The binder covered a largely hydrophobic, mostly helical surface of a TerB family tellurite resistance protein from a Gammaproteobacteria bacterium. That surface took in the target's N-terminal helix and nonpolar faces of several later helices, with charged side chains around the rim. The binder was a 68-residue miniprotein with two helices.

Target sequence: MLKKLRELLGGVAAEAADDADGDGLLRVATAALLVEMARADFSEDGIEHEEIVRALQQHFALDLAAAQQLLRGAGDSADKAVSLHQFTRLLHEQLEPPEKQKIVEMLWRVALADAVLDKHEDHLVRKIADLLYVSHADLVRLKHRVLGELDAGKA

Starting binder sequence: SLSGRFSAEQLAIFQQAARGAFGYLISEMIKTGESSPEEIREAQRNAEIVDNAFTRMIERRKAEEARQ

Computed backbone of the complex, before any changes:
Amino acid sequence: MLKKLRELLGGVAAEAADDADGDGLLRVATAALLVEMARADFSEDGIEHEEIVRALQQHFALDLAAAQQLLRGAGDSADKAVSLHQFTRLLHEQLEPPEKQKIVEMLWRVALADAVLDKHEDHLVRKIADLLYVSHADLVRLKHRVLGELDAGKA
Amino acid sequence: SLSGRFSAEQLAIFQQAARGAFGYLISEMIKTGESSPEEIREAQRNAEIVDNAFTRMIERRKAEEARQ
């Protein structure tokens, strides 16, 4: 999960640096949805936030205010976070079907990256596809496409 | 272009989503301890590049919307 998210967001930054208008917004959307999927896996909240602040203070010799500012600048506050439903509604209303299918395909690529899919990840990809109005038939087709590409890449 | 289909307000939603995604990534890289300081700094630079790009897109769109 973490390595694949880093690669995805590195690609978004590279496109922005090259002034490319390619898949950058779709990659941001995918990354945001992956973050929500990862957060649901842990079912944690304020405890994790405090641990991160403490780690920033310890590892970078920052005072409390500096650590909190760094975390805010690299992330969002819970009260001002974009909700999953608000974001998926925006994507559904503005994106064409192939673009939404691309997001679901990228979600499958992350979930299947180690060729092991747990039930929780499978459920979350299905939930996101439902919120994007990607049909069950397309969801399954995209899953099998990704699995087939991973098997071919092992040759 | 795909960015052209979004209002300035909608692009701000994408910018907040990107901030959240990079924030989570950097937090997890620090928390796990599996990433080198250089890797963490690179992620921070990438977050800034993306955020600045969104700021420019949003300002351009606001200017266009004001002319409409």

The structures and effects described here came from a computational model and were not verified by experiment. Each variant was built from, and compared with, the best design so far, called the reference.

## Pro37→Asp

Pro37, in the binder's second helix, had no consistent contact with the target. The predicted call on Pro37→Asp was no real effect on binding. The aspartate only grazed target Phe60, probably too peripheral a contact to matter. The hydrogen bond from binder Ser3 to target Asp21 disappeared without evident cost. The starting design remained the reference.

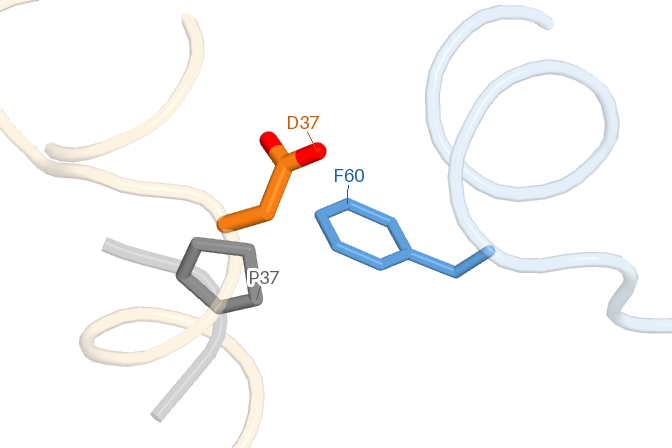
Pro37→Asp beside target Phe60, with the old side chain in gray, the new one in orange and target residues in blue. In every panel, a dashed line is a polar contact in that particular model; the text follows the consensus of the predictions, so the two can differ.

## Arg5→His + Ala53→Leu

Arg5, in the binder's N-terminal loop, hydrogen-bonded to the backbone of target Gln94 and formed a salt bridge with Glu99. Binder Ala53, in the second helix, brushed target Ala16. Under Arg5→His + Ala53→Leu, predicted affinity went down. Leu53 rested more fully against Ala16, but His5 kept only a faint contact with Gln94. A short, mostly neutral histidine plausibly could not replace arginine's reach and charge, although neither change was tested alone.

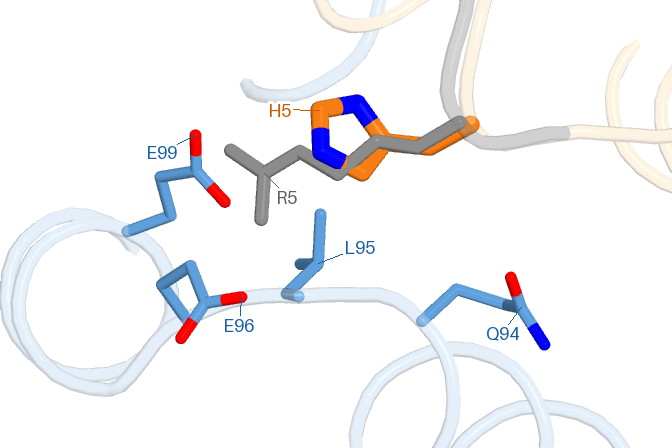
Arg5→His with target Gln94, Leu95, Glu96 and Glu99.

## Phe22→His + Phe54→Val

Binder Phe22, in the first helix, lay against target Leu9, while Phe54, in the second, covered target Leu25 and Val28. Introducing Phe22→His + Phe54→Val decreased the computed affinity. His22 still met Leu9, but Val54 no longer held any contact. Either a polar ring beside leucine or the uncovered hydrophobic patch could have been responsible.

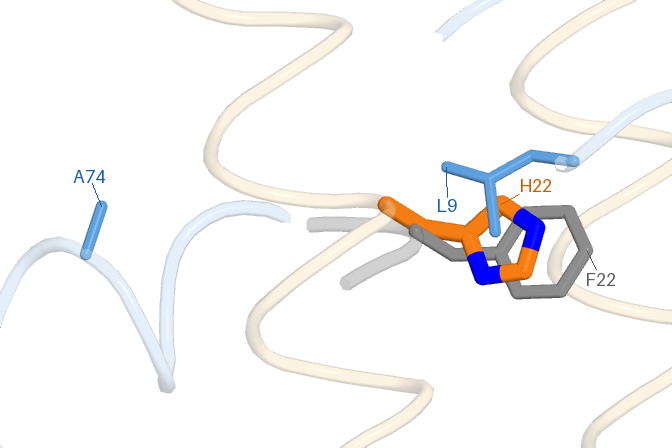
Phe22→His with target Leu9 and Ala74.

## Phe14→Leu + Gly20→Arg

In the binder's first helix, Phe14 sat among target Leu25, Phe87, Leu90 and Leu91, and Gly20 lightly touched target Val35. The Phe14→Leu + Gly20→Arg variant was predicted to bind more weakly than the reference. Leu14 retained only Phe87, and nearby binder residues Ile13 and Ala18 also lost contacts. Arg20 reached target Gly73 but came close to the like-charged Arg39. Both thinner packing and repulsion were possible causes, and this pair could not separate them.

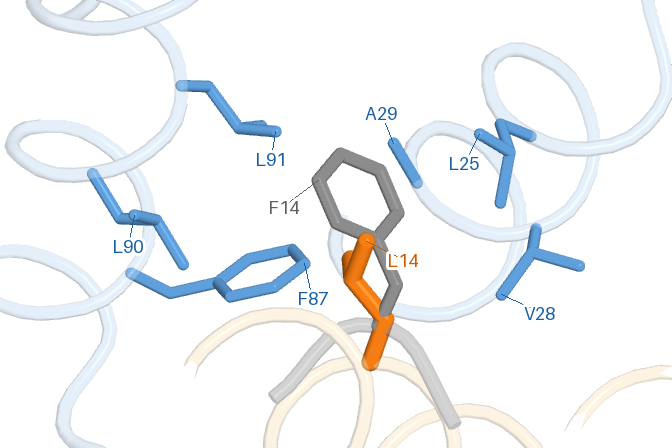
Phe14→Leu with target Leu25, Val28, Ala29, Phe87, Leu90 and Leu91.

## Ser1→Tyr + Asn46→Thr

The binder's terminal Ser1 hydrogen-bonded to target Asp21, and Asn46, in its second helix, rested on target Ala13. Introducing Ser1→Tyr + Asn46→Thr was expected to lower binding. Tyr1 lost the hydrogen bond, and Thr46 only skimmed target Leu9 and Ala13. Both sites seemed to loosen, so the cost could not be assigned to either.

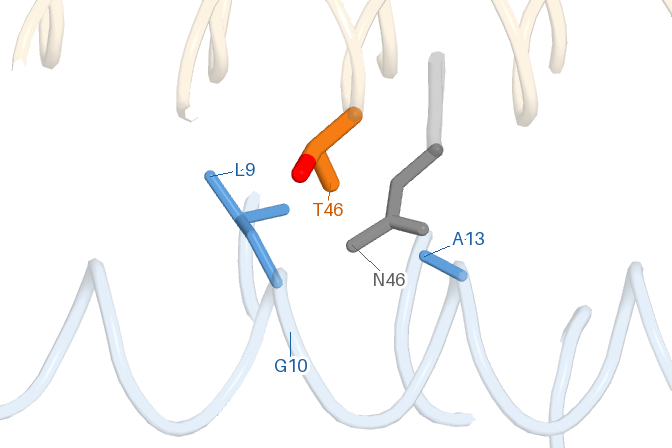
Asn46→Thr with target Leu9, Gly10 and Ala13.

## Val50→Ile

Val50, in the binder's second helix, fitted against target Val12 and Ala13. For Val50→Ile, the prediction was reduced binding. Isoleucine kept the same partners, but contacts shifted elsewhere: binder Phe6, Ile13 and Ala18 lost some, while Phe14 and Ala21 gained others. The site may already have been full, so that an extra methyl group nudged the binder out of position.

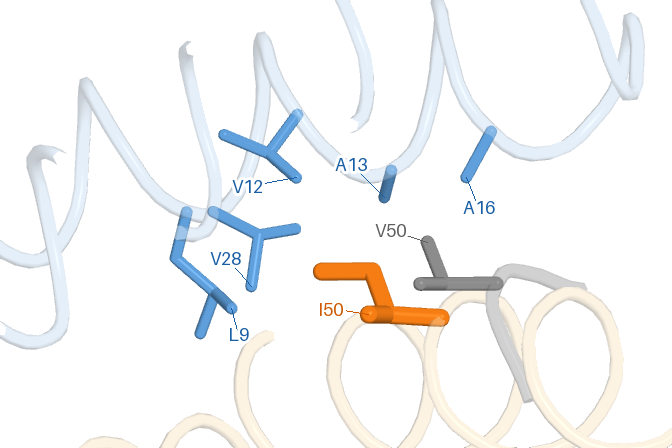
Val50→Ile with target Leu9, Val12, Ala13, Ala16 and Val28.

## Phe22→Leu

Binder Phe22, the partner of target Leu9, was next changed alone. Under Phe22→Leu, modelled affinity fell. Leucine still touched Leu9, but binder Ala21 slipped from Leu9 toward target Val35, and Phe14 lost target Leu90. Hydrophobicity alone was apparently not enough, and the broad phenyl ring may have helped seat the first helix.

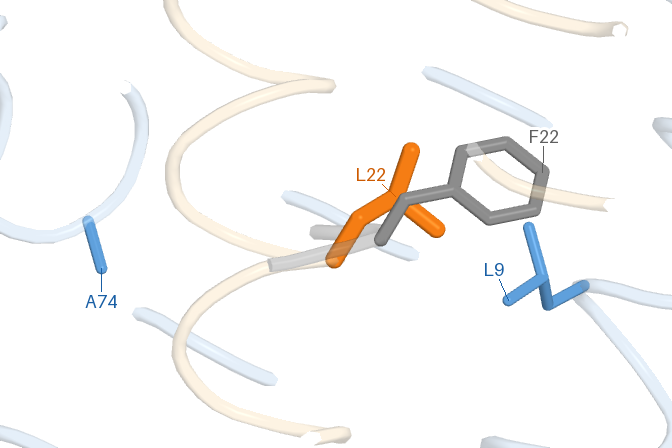
Phe22→Leu with target Leu9 and Ala74.

## Phe6→Asn

Phe6, in the binder's N-terminal loop, nestled against target Leu25, Leu90 and Gln94. Introducing Phe6→Asn decreased the predicted affinity. Asparagine made only glancing contact with Leu25 and Gln94 and none with Leu90. A small polar amide was probably poor cover for those leucines.

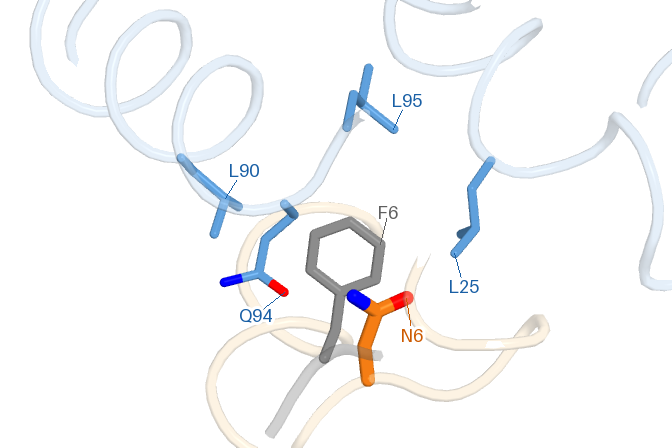
Phe6→Asn with target Leu25, Leu90, Gln94 and Leu95.

## Glu39→Gln

Glu39, in the binder's second helix, formed a salt bridge with target Arg6. The computed binding of the Glu39→Gln variant was on par with the reference. Glutamine found no lasting partner, so the bridge appeared dispensable, as ion pairs competing with water often are. The change was not kept.

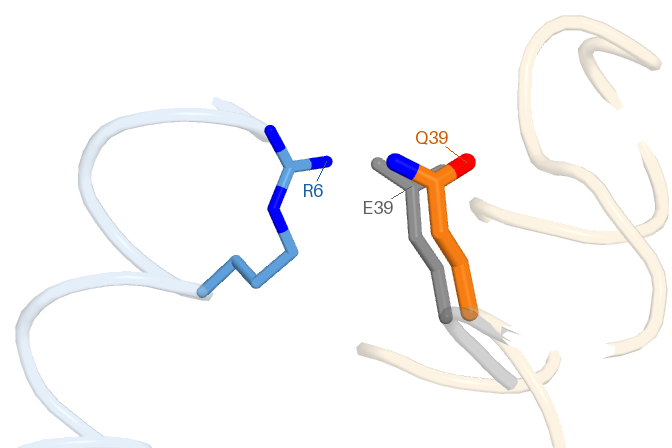
Glu39→Gln with target Arg6.

## Phe6→His + Phe22→Leu

In the reference, binder Phe6 contacted target Leu25, Leu90 and Gln94, and binder Phe22 contacted target Leu9. Introducing Phe6→His + Phe22→Leu was predicted to lower binding sharply. The binder could not be placed reliably, leaving no new contacts to interpret. Phe22→Leu had already been unfavorable alone, and weakening a second hydrophobic anchor probably compounded the loss.

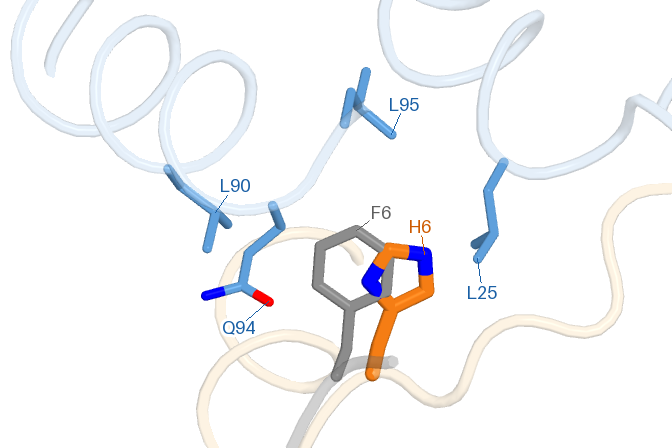
Phe6→His, with the variant laid onto the reference's pose, near target Leu25, Leu90, Gln94 and Leu95.

## Asn46→Tyr

Binder Asn46 lay against target Ala13. The predicted call on Asn46→Tyr was essentially unchanged binding. Tyrosine kept Ala13 and extended to target Gly10, suggesting room for a ring but little reward on such a shallow surface. The starting design was still the reference.

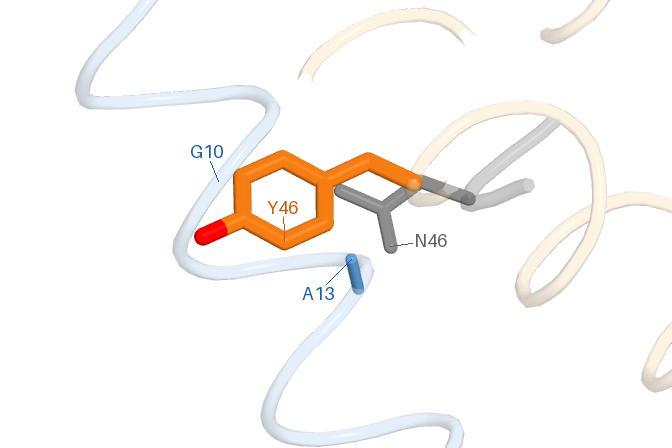
Asn46→Tyr with target Gly10 and Ala13.

## Gln44→Met

Gln44, in the binder's second helix, had no stable target contact in the reference. Under Gln44→Met, predicted affinity went up. Methionine settled against target Phe60 and Leu70, and further contacts appeared from binder Ile26 to target Leu70, Ile30 to Ile52, and Arg41 to Phe60. A flexible nonpolar side chain likely suited this greasy patch better than an amide. This variant became the reference.

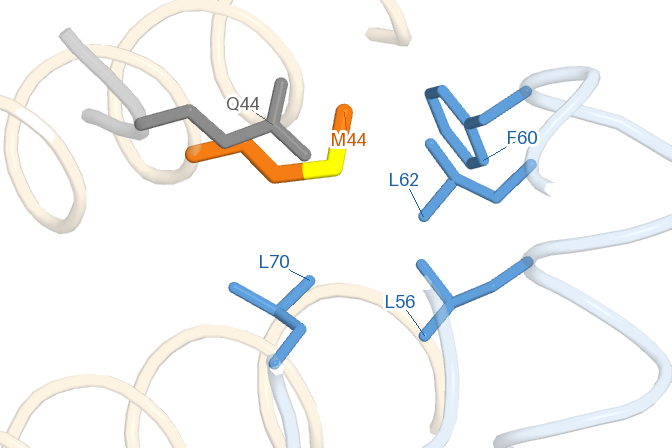
Gln44→Met with target Leu56, Phe60, Leu62 and Leu70.

## Pro37→Asp with Met44 in place

In the new reference, binder Pro37 leaned on target Phe60. Introducing Pro37→Asp left the modelled affinity about the same. Aspartate kept Phe60 and hydrogen-bonded to target His59, but the cost of stripping water from a carboxylate may have offset that bond. Proline stayed.

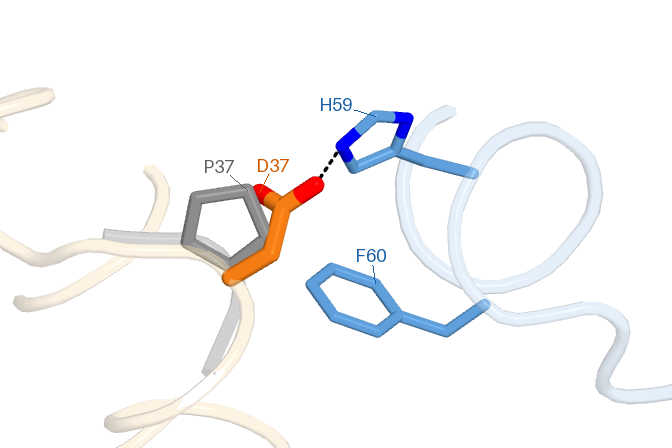
Pro37→Asp with target His59 and Phe60.

## Arg5→Lys

Binder Arg5 now formed salt bridges with target Glu96 and Glu99. The Arg5→Lys variant was predicted to bind about as well as the reference. Lysine kept only the bridge to Glu99. Considered alongside the histidine variant, this suggested that a long, positive side chain was sufficient here. Arginine was retained.

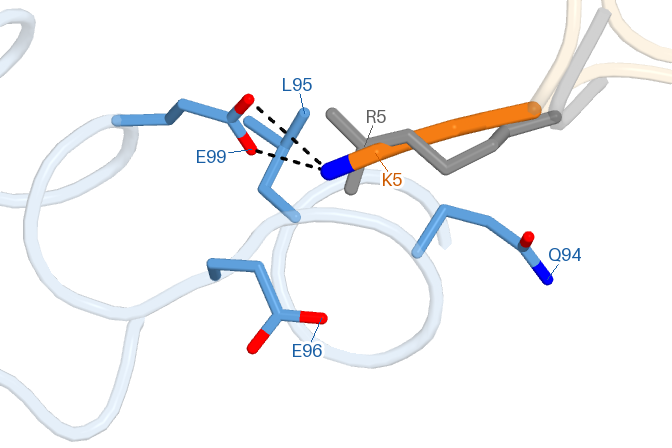
Arg5→Lys with target Gln94, Leu95, Glu96 and Glu99.

## Arg19→Ser

Arg19, in the binder's first helix, had no regular partner on the target. Introducing Arg19→Ser was expected to leave binding intact. Serine just reached target Leu70, while binder Met44 traded Leu70 for target Leu62. Position 19 seemed to contribute little, and the reference stood.

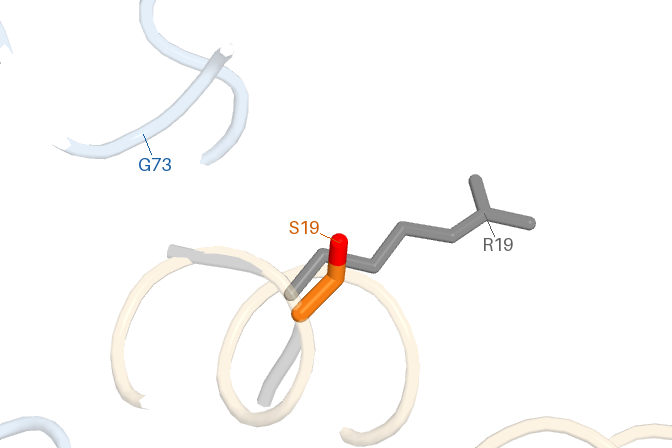
Arg19→Ser near target Gly73.

## Glu28→Gln

Glu28, in the binder's first helix, touched target Leu2 and lay near the like-charged target Glu44. For Glu28→Gln, the prediction was no appreciable change in binding. Glutamine preserved the Leu2 contact and removed the charge, so any repulsion had probably been mild. The change was not adopted.

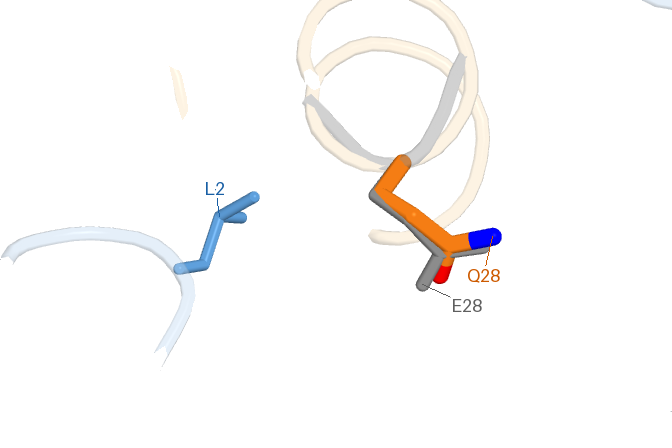
Glu28→Gln with target Leu2.

## Ala21→Leu + Leu25→Phe

One turn apart in the binder's first helix, Ala21 touched target Leu9 and Ala31, and Leu25 met target Leu2, Leu5, Arg6 and Leu9. Under Ala21→Leu + Leu25→Phe, computed affinity rose. Leu21 added target Val28 and Ala32, while Phe25 presented a larger surface to the same partners as before. Some contacts around binder Phe6, Ile13 and Phe14 rearranged. Better filling of hydrophobic space was the likely explanation, though the credit belonged to the pair. Both changes joined Met44 in the reference.

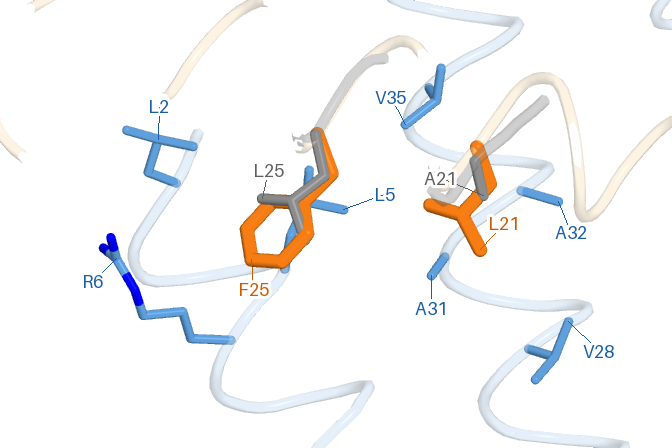
Ala21→Leu + Leu25→Phe with target Leu2, Leu5, Arg6, Val28, Ala31, Ala32 and Val35.

## Tyr24→Trp

Tyr24, on the same binder helix, lay among target Met1, Leu5, Val35 and Arg39. Introducing Tyr24→Trp greatly decreased the predicted affinity. Tryptophan kept all those partners except Met1, and contacts shifted around binder Leu2, Phe6, Ile13 and Phe14. These modest differences did not explain so large a drop, although the bulkier indole may have fitted poorly. Tyrosine stayed.

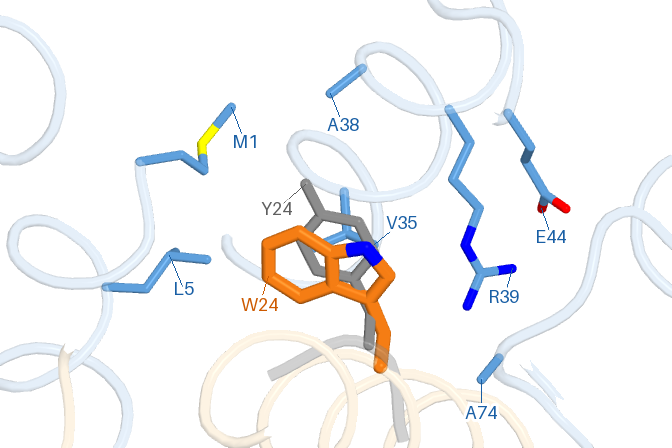
Tyr24→Trp with target Met1, Leu5, Val35, Ala38, Arg39 and Glu44.

## Gly20→Arg

In this reference, binder Gly20 made a backbone hydrogen bond to target Arg39. The Gly20→Arg variant was predicted to bind more strongly than the reference. Arginine lay along target Glu36 and formed a salt bridge with it, which probably drove the gain, though replacing glycine may also have steadied the helix. The earlier variant containing Arg20 had also carried Leu14, lacked the intervening changes and placed the arginine near target Arg39, so its loss had said little about Arg20 alone. This change was kept.

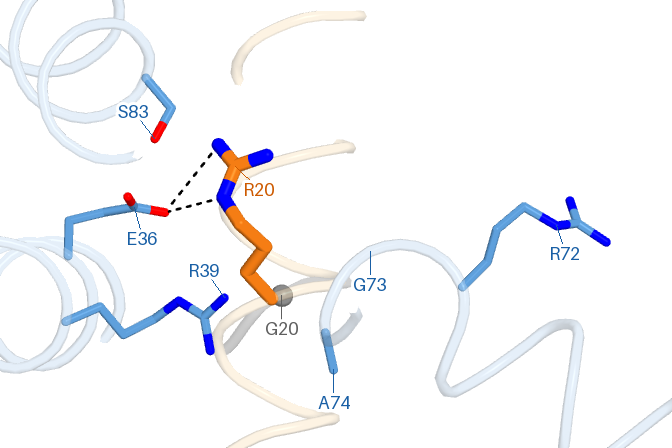
Gly20→Arg with target Glu36, Arg39, Arg72, Gly73, Ala74 and Ser83.

## What the predictions favored

The best design carried Gly20→Arg + Ala21→Leu + Leu25→Phe + Gln44→Met. It was predicted to bind far better than the starting design, with a confidently modelled interface.

Final binder sequence: SLSGRFSAEQLAIFQQAARRLFGYFISEMIKTGESSPEEIREAMRNAEIVDNAFTRMIERRKAEEARQ

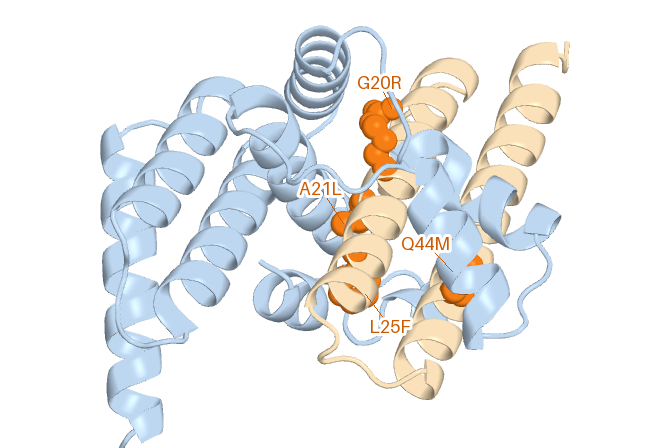
The final complex, with the target in pale blue, the binder in pale orange and side chains that differ from the start as orange spheres.

The predictions favored well-fitted hydrophobic side chains: binder Leu21 and Phe25 together against the target's N-terminal helix and Ala31–Ala32, and Met44 among target Leu56, Leu62, Ala67 and Leu70. They supported phenylalanine at binder position 6, by target Leu90, and at 22, by target Leu9. Binder Phe14 and Phe54 also looked worth keeping, though each was changed only in a pair. At the rim, they favored arginine at binder position 20 for target Glu36, and arginine or lysine at 5 for target Glu99.

Binder positions 19, 28, 37 and 39 tolerated the changes tried, and 46 accepted tyrosine, all without predicted gain. The things to avoid were smaller or more polar replacements for the phenylalanine anchors, and extra bulk where the fit already seemed complete, at binder Val50 and above all at Tyr24.